# Substitutions in an antibody Fv against a Costars domain-containing protein

The target is a eukaryotic Costars domain-containing protein.

Target sequence: MDIDHEISLLVACLKRIAEPGPDGKLQTTFGKIFTDEILEQQLESLVGTMKAAKKRGIISFEGQMLLQGAHDHVVVTLLKDE

Starting Fv, with the heavy (H:) and light (L:) chains each numbered sequentially: VH: QVQLVQSGAEVKKPGSSVKVSCKASGYTLTNDALHWVRQAPGQGLEWMGWIVPLYGLTQYNEKFKGRVTITADKSTSTAYMELSSLRSEDTAVYYCAREGGREYYWGQGTTVTVSS VL: DIQMTQSPSSLSASVGDRVTITCKASQNIRSYYAWYQQKPGKAPKSLISSASSLHSGVPSRFSGSGSGTDFTLTISSLQPEDFATYFCQQHYNDLWTFGQGTKVEIK

Backbone model:
Amino acid sequence: MDIDHEISLLVACLKRIAEPGPDGKLQTTFGKIFTDEILEQQLESLVGTMKAAKKRGIISFEGQMLLQGAHDHVVVTLLKDE
Amino acid sequence: QVQLVQSGAEVKKPGSSVKVSCKASGYTLTNDALHWVRQAPGQGLEWMGWIVPLYGLTQYNEKFKGRVTITADKSTSTAYMELSSLRSEDTAVYYCAREGGREYYWGQGTTVTVSS
Amino acid sequence: DIQMTQSPSSLSASVGDRVTITCKASQNIRSYYAWYQQKPGKAPKSLISSASSLHSGVPSRFSGSGSGTDFTLTISSLQPEDFATYFCQQHYNDLWTFGQGTKVEIK
């Protein structure tokens, strides 16, 4: 399994739907990522890919639990453009 | 219907190892993260770690200092937690729990008794 | 590590009572906490995540509030099926940490 490919799909989604935040880095929310229909068709595991991307320092978000509804407001920031 | 079915109760001697299984049905094991949590008799819950089965990516609670290994077999939709160098304080019910983006499910638990 | 301290450790209440359980975190965890219900011999059941978000199938008599370090779970009118042990949980850092639990018993 090529984890880099799954992460590249996540990064492409962020480039499409996110907007510059206070520090100039692209930001969106977990809720917006979760409901993106393009990404849903591309990824096998959104939560798994997000955990992997965070562990690699590609994205950031607070906390270690992502549930639709409860965590929709969690800000996701793109740290590295890969 | 999403279900997590765990292996049966085990009795172990100190110093040995135990491997608990957690079989997923009603969904594909690779879709999200799976956590392991234990509960000693009369005590609270203690998080052990998680796995992303798609990648084999893990994160562990440092309390276990490398005694825990979490794995997954995608072909059988089964995750495993192995705890080595067992001590009497490892006597507990061990739970697997699914973190899916929509839902969070728990297995029924596996009782592990470590008797001297 | 972030410690979660629940109070009380147990309480006795009657059907219809309003019950409040509190949890304190050893540092600011913002809204990254959850509440679980557990009955004897059963796995925990998720009630509330991220402050006040009720999980599917959880009755509206359950509510959560708080941010930062002090959090509450409230049961507005206790029902017979609510006698159980309740745990708070933080998921702000790299760990999940649970409180020691609060046992709600019939008076």

All structures and effects here come from comparing computed models, and none has been measured.

## 1. H:Arg102Gln

H:Arg102, in CDR-H3, rests against the target's Phe34. My guess from the models is that H:Arg102Gln leaves binding essentially unchanged. The glutamine lies against the target's Gln68 instead, which suggests that neither the positive charge nor the Phe34 contact is essential. The starting design remains the best so far.

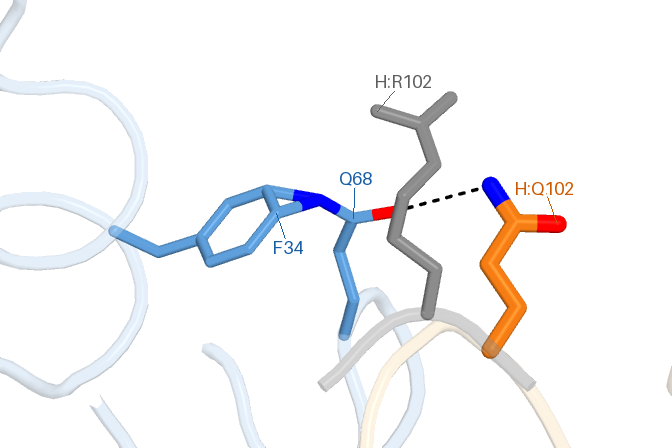
H:Arg102Gln beside Phe34 and Gln68, with the old side chain in gray, the new one in orange and target residues in blue. Here and below, any dashes link polar atoms that lie close in one sampled model; the text follows the consensus of the predictions, so the two can differ.

## 2. H:Leu54Met

In CDR-H2, H:Leu54 touches the target's Met1 and Glu44. H:Leu54Met seems to leave predicted affinity intact. Methionine keeps Met1 and exchanges Glu44 for Glu6, so a flexible hydrophobic side chain probably serves as well as a branched one. Leucine stays.

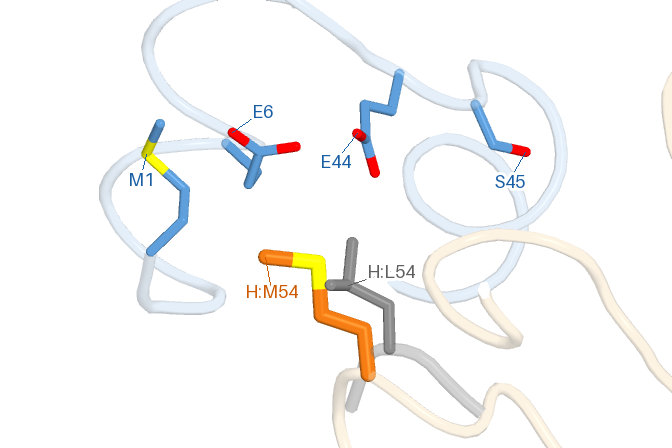
H:Leu54Met among the target's Met1, Glu6, Glu44 and Ser45.

## 3. H:Asp32Lys and L:Asp94Leu

H:Asp32, in CDR-H1, makes a backbone hydrogen bond to the target's Ser45, while L:Asp94, in CDR-L3, only grazes the target's Gln64. Together, H:Asp32Lys and L:Asp94Leu in the binder are expected to lower affinity for the target sharply.

The model can no longer place the antibody reliably. Both substitutions remove a negative charge, and the new lysine might be repelled by the target's nearby Lys51, but the damage cannot be assigned to either change alone. Neither is kept.

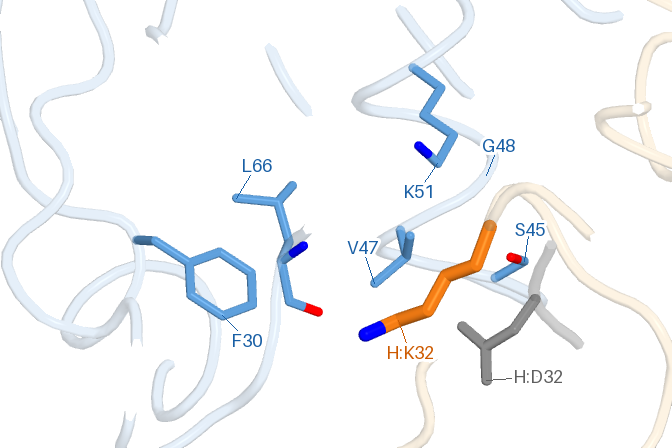
H:Asp32Lys laid onto the earlier design's pose, near the target's Ser45, Val47, Gly48 and Lys51.

## 4. H:Thr58Ile and L:Ser53Thr

H:Thr58, in CDR-H2, brushes the target's Lys55, and L:Ser53, in CDR-L2, sits against the target's Ala70. My reading of the prediction is that H:Thr58Ile with L:Ser53Thr leaves binding about where it was. Each new residue touches its partner much as the old one did, so the extra bulk apparently finds little to do. The starting design still stands.

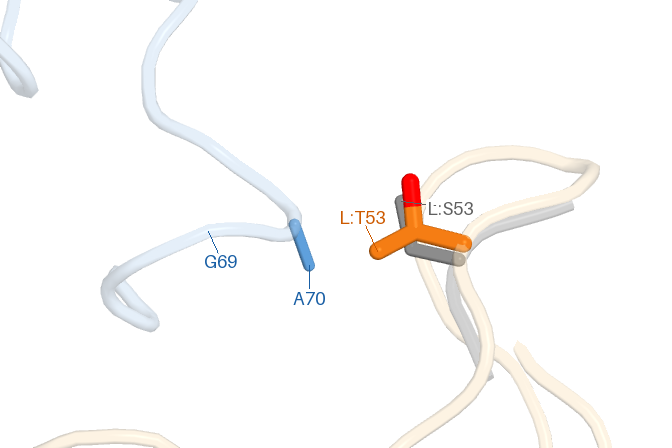
L:Ser53Thr next to the target's Gly69 and Ala70.

## 5. L:Tyr32Trp and L:Ser53Thr

L:Tyr32, in CDR-L1, hydrogen-bonds to the target's Glu62 and lies across Glu62, Gly63 and Val74 in a long target loop. L:Ser53 again starts against Ala70. The combination of L:Tyr32Trp and L:Ser53Thr seems to enhance predicted affinity.

Tryptophan preserves the tyrosine's contacts and also reaches the target's His71, which loses its hydrogen bond to L:His91. The threonine stays on Ala70. A broader ring that can still donate a hydrogen bond is a plausible cause, although this variant does not separate the substitutions. Both enter the best design so far.

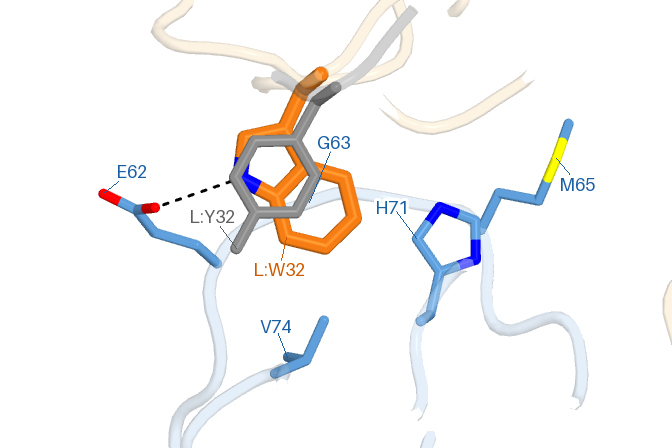
L:Tyr32Trp with the target's Glu62, Gly63, Met65, His71 and Val74.

## 6. L:His91Asn

L:His91, in CDR-L3, forms a backbone-to-backbone hydrogen bond with the target's Gln64 and leans on Met65. L:His91Asn in the binder is expected to raise affinity for the target.

Asparagine makes the same contacts, so they do not explain the gain. A smaller polar side chain may simply fit more comfortably alongside L:Trp32. The substitution is carried forward.

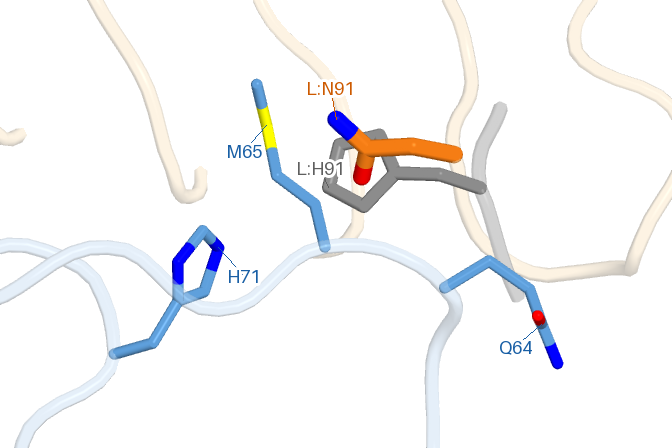
L:His91Asn near the target's Gln64, Met65 and His71.

## 7. L:Tyr92Phe

The neighboring L:Tyr92 lies against the target's Glu62. Going by the models, my guess is that L:Tyr92Phe makes little difference to binding. Phenylalanine holds the same contact, implying that the hydroxyl contributes little. The best design so far keeps its tyrosine.

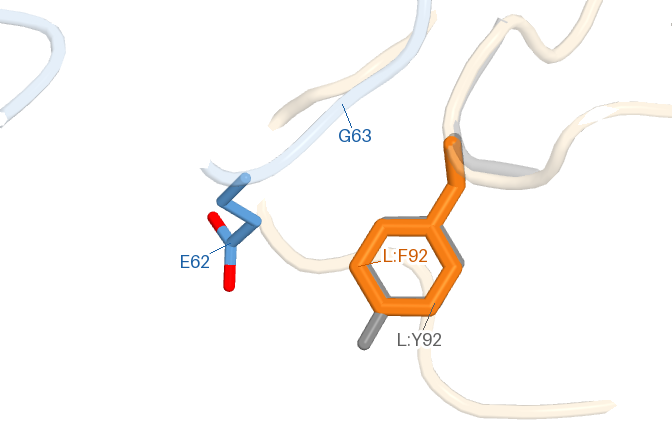
L:Tyr92Phe beside the target's Glu62 and Gly63.

## 8. H:Gly100Thr

H:Gly100, in CDR-H3, has only glancing contact with the target's Val47, Leu66 and Leu67. H:Gly100Thr seems to diminish predicted affinity.

Threonine just skims the target's Ser45 and Val47. CDR-H1 gains contacts with Ser45 and Gly48, while H:Leu54 loses Glu44. Glycine can adopt backbone shapes that a β-branched residue resists, so the threonine may be distorting CDR-H3. Glycine is retained.

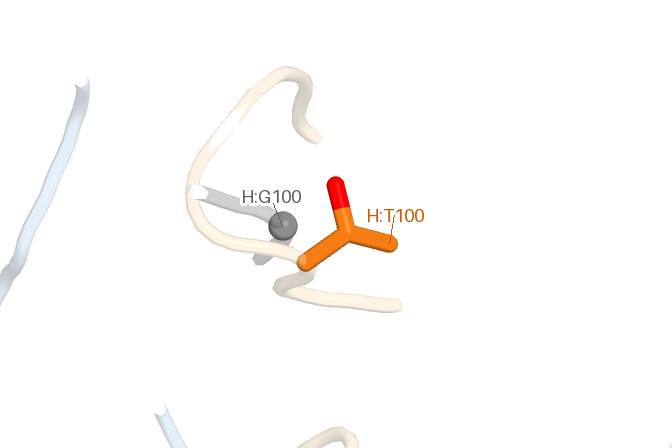
H:Gly100Thr, with no target residue close enough to be drawn.

## 9. H:Gly100Ile

The same glycine, lightly touching the target's Val47, Leu66 and Leu67, now gives way to a hydrophobic residue. H:Gly100Ile in the binder is expected to lower affinity for the target severely.

Isoleucine finds no stable partner. Although some contacts appear elsewhere, H:Glu99 loses its salt bridge to the target's Lys51, and L:Trp96 lets go of the target's Gln64. With both β-branched replacements faring badly, and the larger one worse, the loop probably needs glycine's small size or flexibility. This variant is dropped.

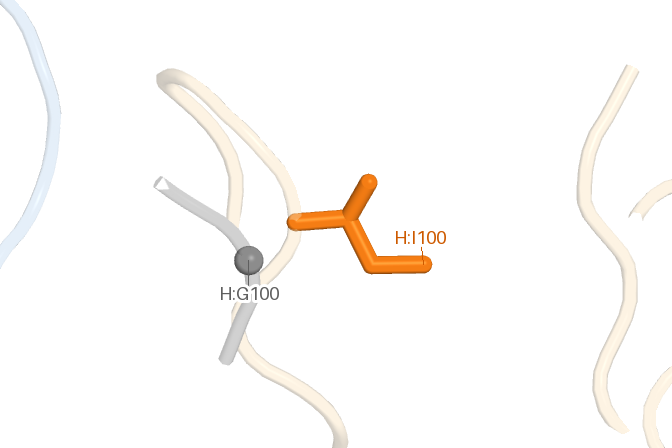
H:Gly100Ile, with no target residue near enough to appear.

## 10. H:Ala33Lys

H:Ala33, in CDR-H1, sits against Lys51 on a target helix. From the prediction, my guess is that H:Ala33Lys greatly weakens binding.

No dependable bound arrangement emerges. A long, positive side chain would plausibly crowd and repel the target's Lys51, and might compete with it for H:Glu99. The substitution is discarded.

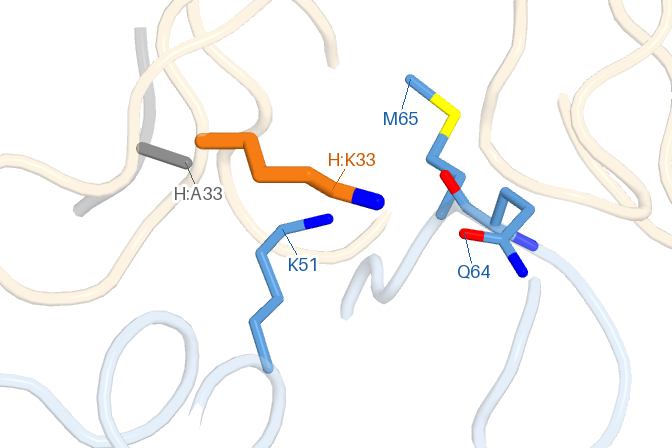
H:Ala33Lys laid onto the earlier design's pose, with the target's Lys51, Gln64 and Met65.

## 11. L:Trp32Tyr

L:Trp32 hydrogen-bonds to the target's Glu62 and covers Glu62, Gly63, His71 and Val74. The reversion L:Trp32Tyr seems to reduce modelled affinity.

Tyrosine keeps its hold on Glu62 and Gly63 but no longer covers His71 or Val74. Elsewhere, hydrogen bonds from H:Tyr55 to the target's Glu6 and from L:Trp96 to its Gln64 disappear. Because position 32 changes alone, this supports tryptophan as the source of the gain in variant 5, probably through its wider reach. Tryptophan stays.

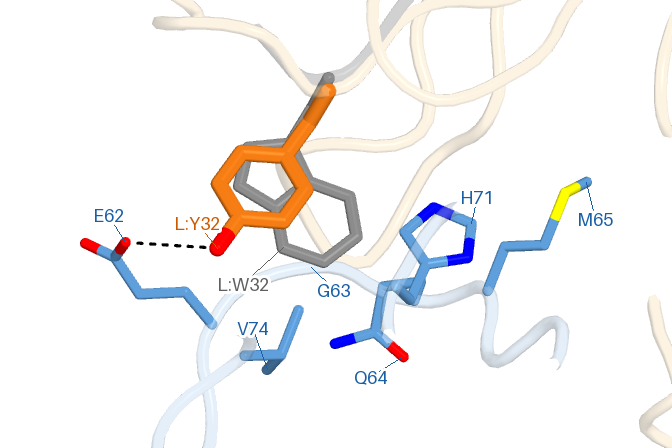
L:Trp32Tyr facing the target's Glu62, Gly63, His71 and Val74.

## 12. H:Gly101Ser

H:Gly101, in CDR-H3, is joined to the target's Gln68 by a hydrogen bond between their backbones. H:Gly101Ser in the binder is expected to leave affinity for the target intact. Serine preserves that bond, which needs no side chain, and there appears to be room for its small one. The best design so far is unchanged.

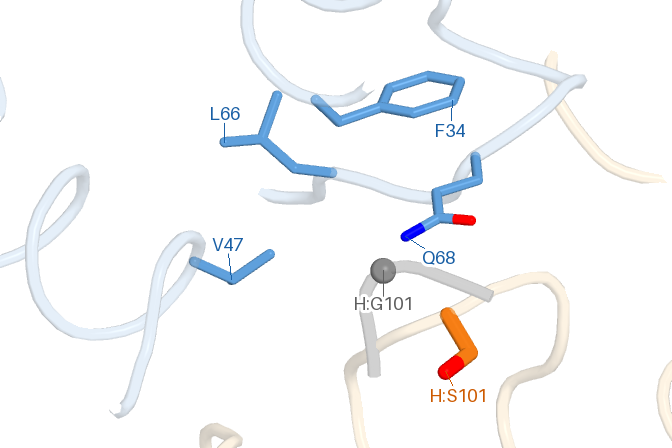
H:Gly101Ser near the target's Phe34, Val47, Leu66 and Gln68.

## 13. H:Tyr55Leu

H:Tyr55, in CDR-H2, rests on the target's Ile3 and Glu6 and hydrogen-bonds to Glu6 and Thr49. My guess, based on the models, is that H:Tyr55Leu leaves binding much the same.

Leucine retains only Ile3, while H:Thr58 gains a backbone hydrogen bond to the target's Lys55. The tyrosine's hydrogen bonds may be worth little more than the bonds to water they replace, or the new contact may compensate. Tyrosine remains in place.

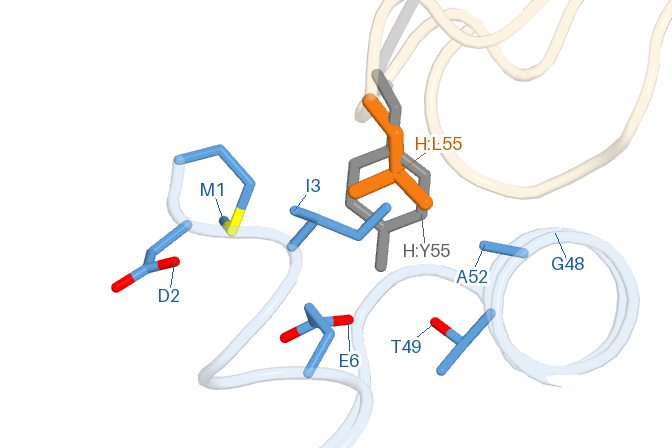
H:Tyr55Leu with the target's Ile3, Glu6, Thr49 and Ala52.

## 14. H:Leu54Ile

In the best design so far, H:Leu54 lies against the target's Glu44. H:Leu54Ile seems to preserve predicted affinity. Isoleucine keeps that contact, though H:Asn31 loses its backbone hydrogen bond to the target's Ser45. As with methionine, the exact shape of this hydrophobic side chain appears unimportant, and leucine is kept.

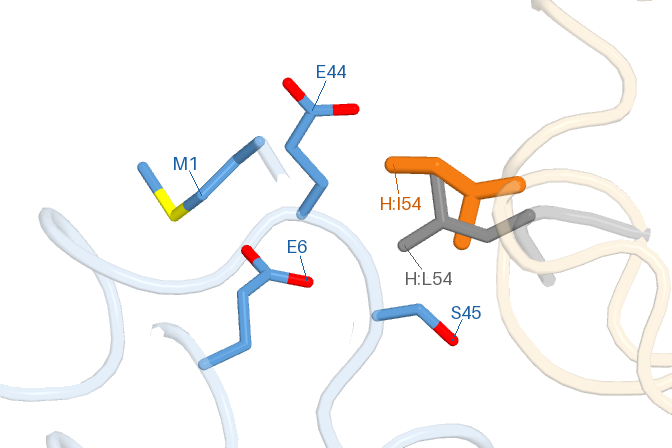
H:Leu54Ile among the target's Met1, Glu6, Glu44 and Ser45.

## 15. H:Ala33Val

H:Ala33 still sits against the target's Lys51. H:Ala33Val in the binder is expected to raise affinity for the target.

Valine touches Val47 as well as Lys51. H:Gly100 gains a backbone hydrogen bond to the target's Gln68, while H:Tyr55 and L:Trp96 lose theirs to Glu6 and Gln64. Valine probably fills a small hydrophobic gap without the length and charge that lysine brought. It joins the best design so far.

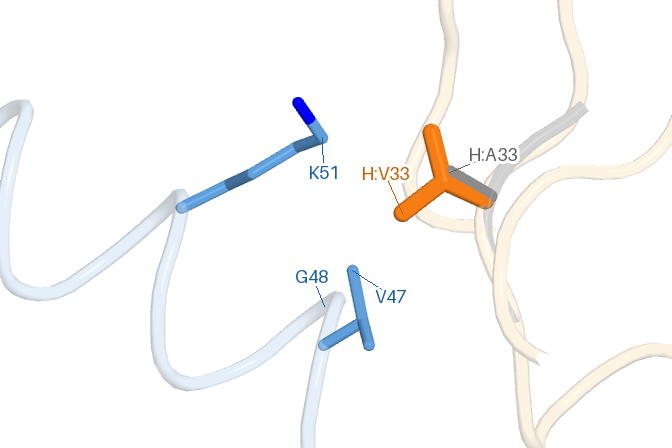
H:Ala33Val against the target's Val47, Gly48 and Lys51.

## 16. H:Tyr104Phe

H:Tyr104, in CDR-H3, now rests on the target's Met65. Judging by the prediction, my guess is that H:Tyr104Phe strengthens binding.

Phenylalanine keeps the Met65 contact. Farther away, H:Tyr55 settles against the target's Ala52 and hydrogen-bonds to the backbone of Gly48 and Thr49. The local contacts give no clear explanation, but removing a hydroxyl may spare the cost of burying a polar group beside methionine. The substitution is adopted.

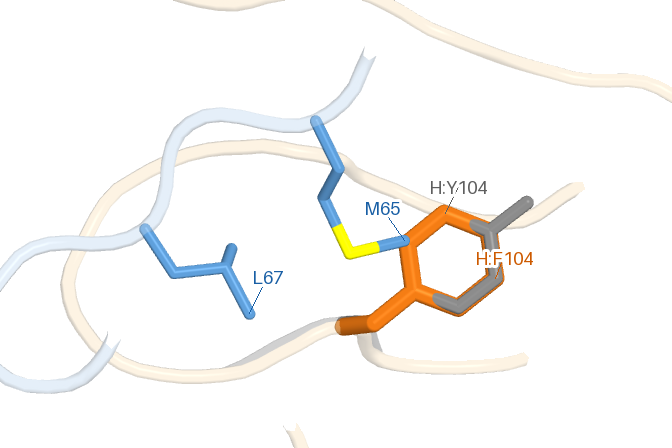
H:Tyr104Phe beside the target's Met65 and Leu67.

## 17. H:Leu29Phe and L:Trp32Tyr

H:Leu29, in CDR-H1, has no lasting contact with the target, whereas L:Trp32 hydrogen-bonds to the target's Glu62 and spans Glu62, Gly63, His71 and Val74. Together, H:Leu29Phe and L:Trp32Tyr seem to leave predicted affinity roughly intact.

Phenylalanine also stays clear of the target, and tyrosine again gives up His71 and Val74. The contacts do not show why the penalty seen in variant 11 is absent. H:Phe29 might compensate indirectly, or the substitutions adopted since then might make tryptophan less important. Neither change is kept.

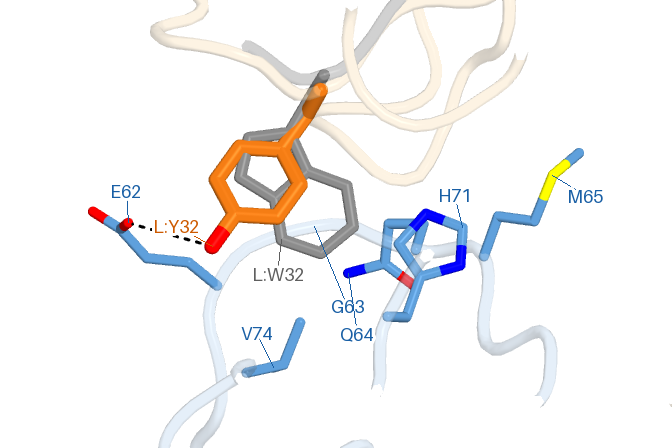
L:Trp32Tyr with the target's Glu62, Gly63, His71 and Val74.

## The resulting design

The best design overall is variant 16, which carries H:Ala33Val, H:Tyr104Phe, L:Tyr32Trp, L:Ser53Thr and L:His91Asn. It is predicted to bind far better than the starting design, and its interface is modelled with confidence.

Final sequence: VH: QVQLVQSGAEVKKPGSSVKVSCKASGYTLTNDVLHWVRQAPGQGLEWMGWIVPLYGLTQYNEKFKGRVTITADKSTSTAYMELSSLRSEDTAVYYCAREGGREFYWGQGTTVTVSS VL: DIQMTQSPSSLSASVGDRVTITCKASQNIRSWYAWYQQKPGKAPKSLISSASTLHSGVPSRFSGSGSGTDFTLTISSLQPEDFATYFCQQNYNDLWTFGQGTKVEIK

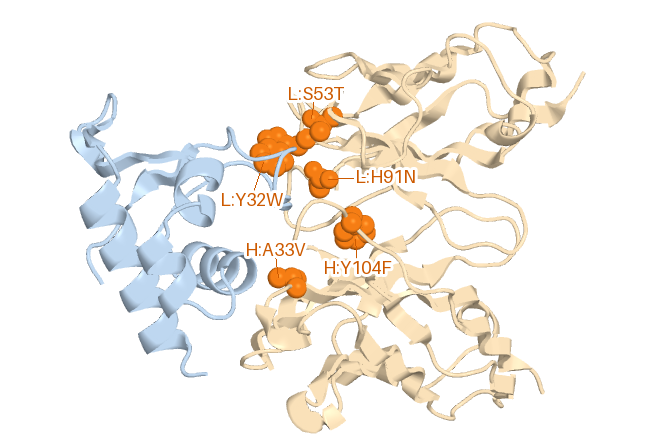
The whole final complex, with the target in pale blue, the binder in pale orange and side chains that differ from the start as orange spheres.

## What this target wants from a binder

Around the target's Val47 and Lys51, the predictions favor a compact hydrophobic residue at H:33, with valine ahead of alanine. H:Trp50 also lies against Lys51, and the acidic H:Glu99 forms a salt bridge with it, though neither is varied here.

Along the target's loop from Glu62 to Val74, they favor an aromatic hydrogen-bond donor at L:32, with tryptophan ahead of tyrosine in the only isolated comparison. Beside the target's Met65, they prefer the small, polar asparagine at L:91 and the plain ring of phenylalanine at H:104. Backbone hydrogen bonds from L:91 to Gln64 and from H:101 to Gln68 help hold this loop, and L:Arg30 pairs its charge with Glu62.

The models are more permissive elsewhere, accepting methionine or isoleucine at H:54, leucine at H:55, serine at H:101, glutamine at H:102 and phenylalanine at L:92. L:Thr53 shows no demonstrated advantage over serine.

The predictions argue against lysine at H:33, against combining H:Asp32Lys with L:Asp94Leu, and against β-branched residues at H:100, where they favor keeping glycine even though it hardly touches the target.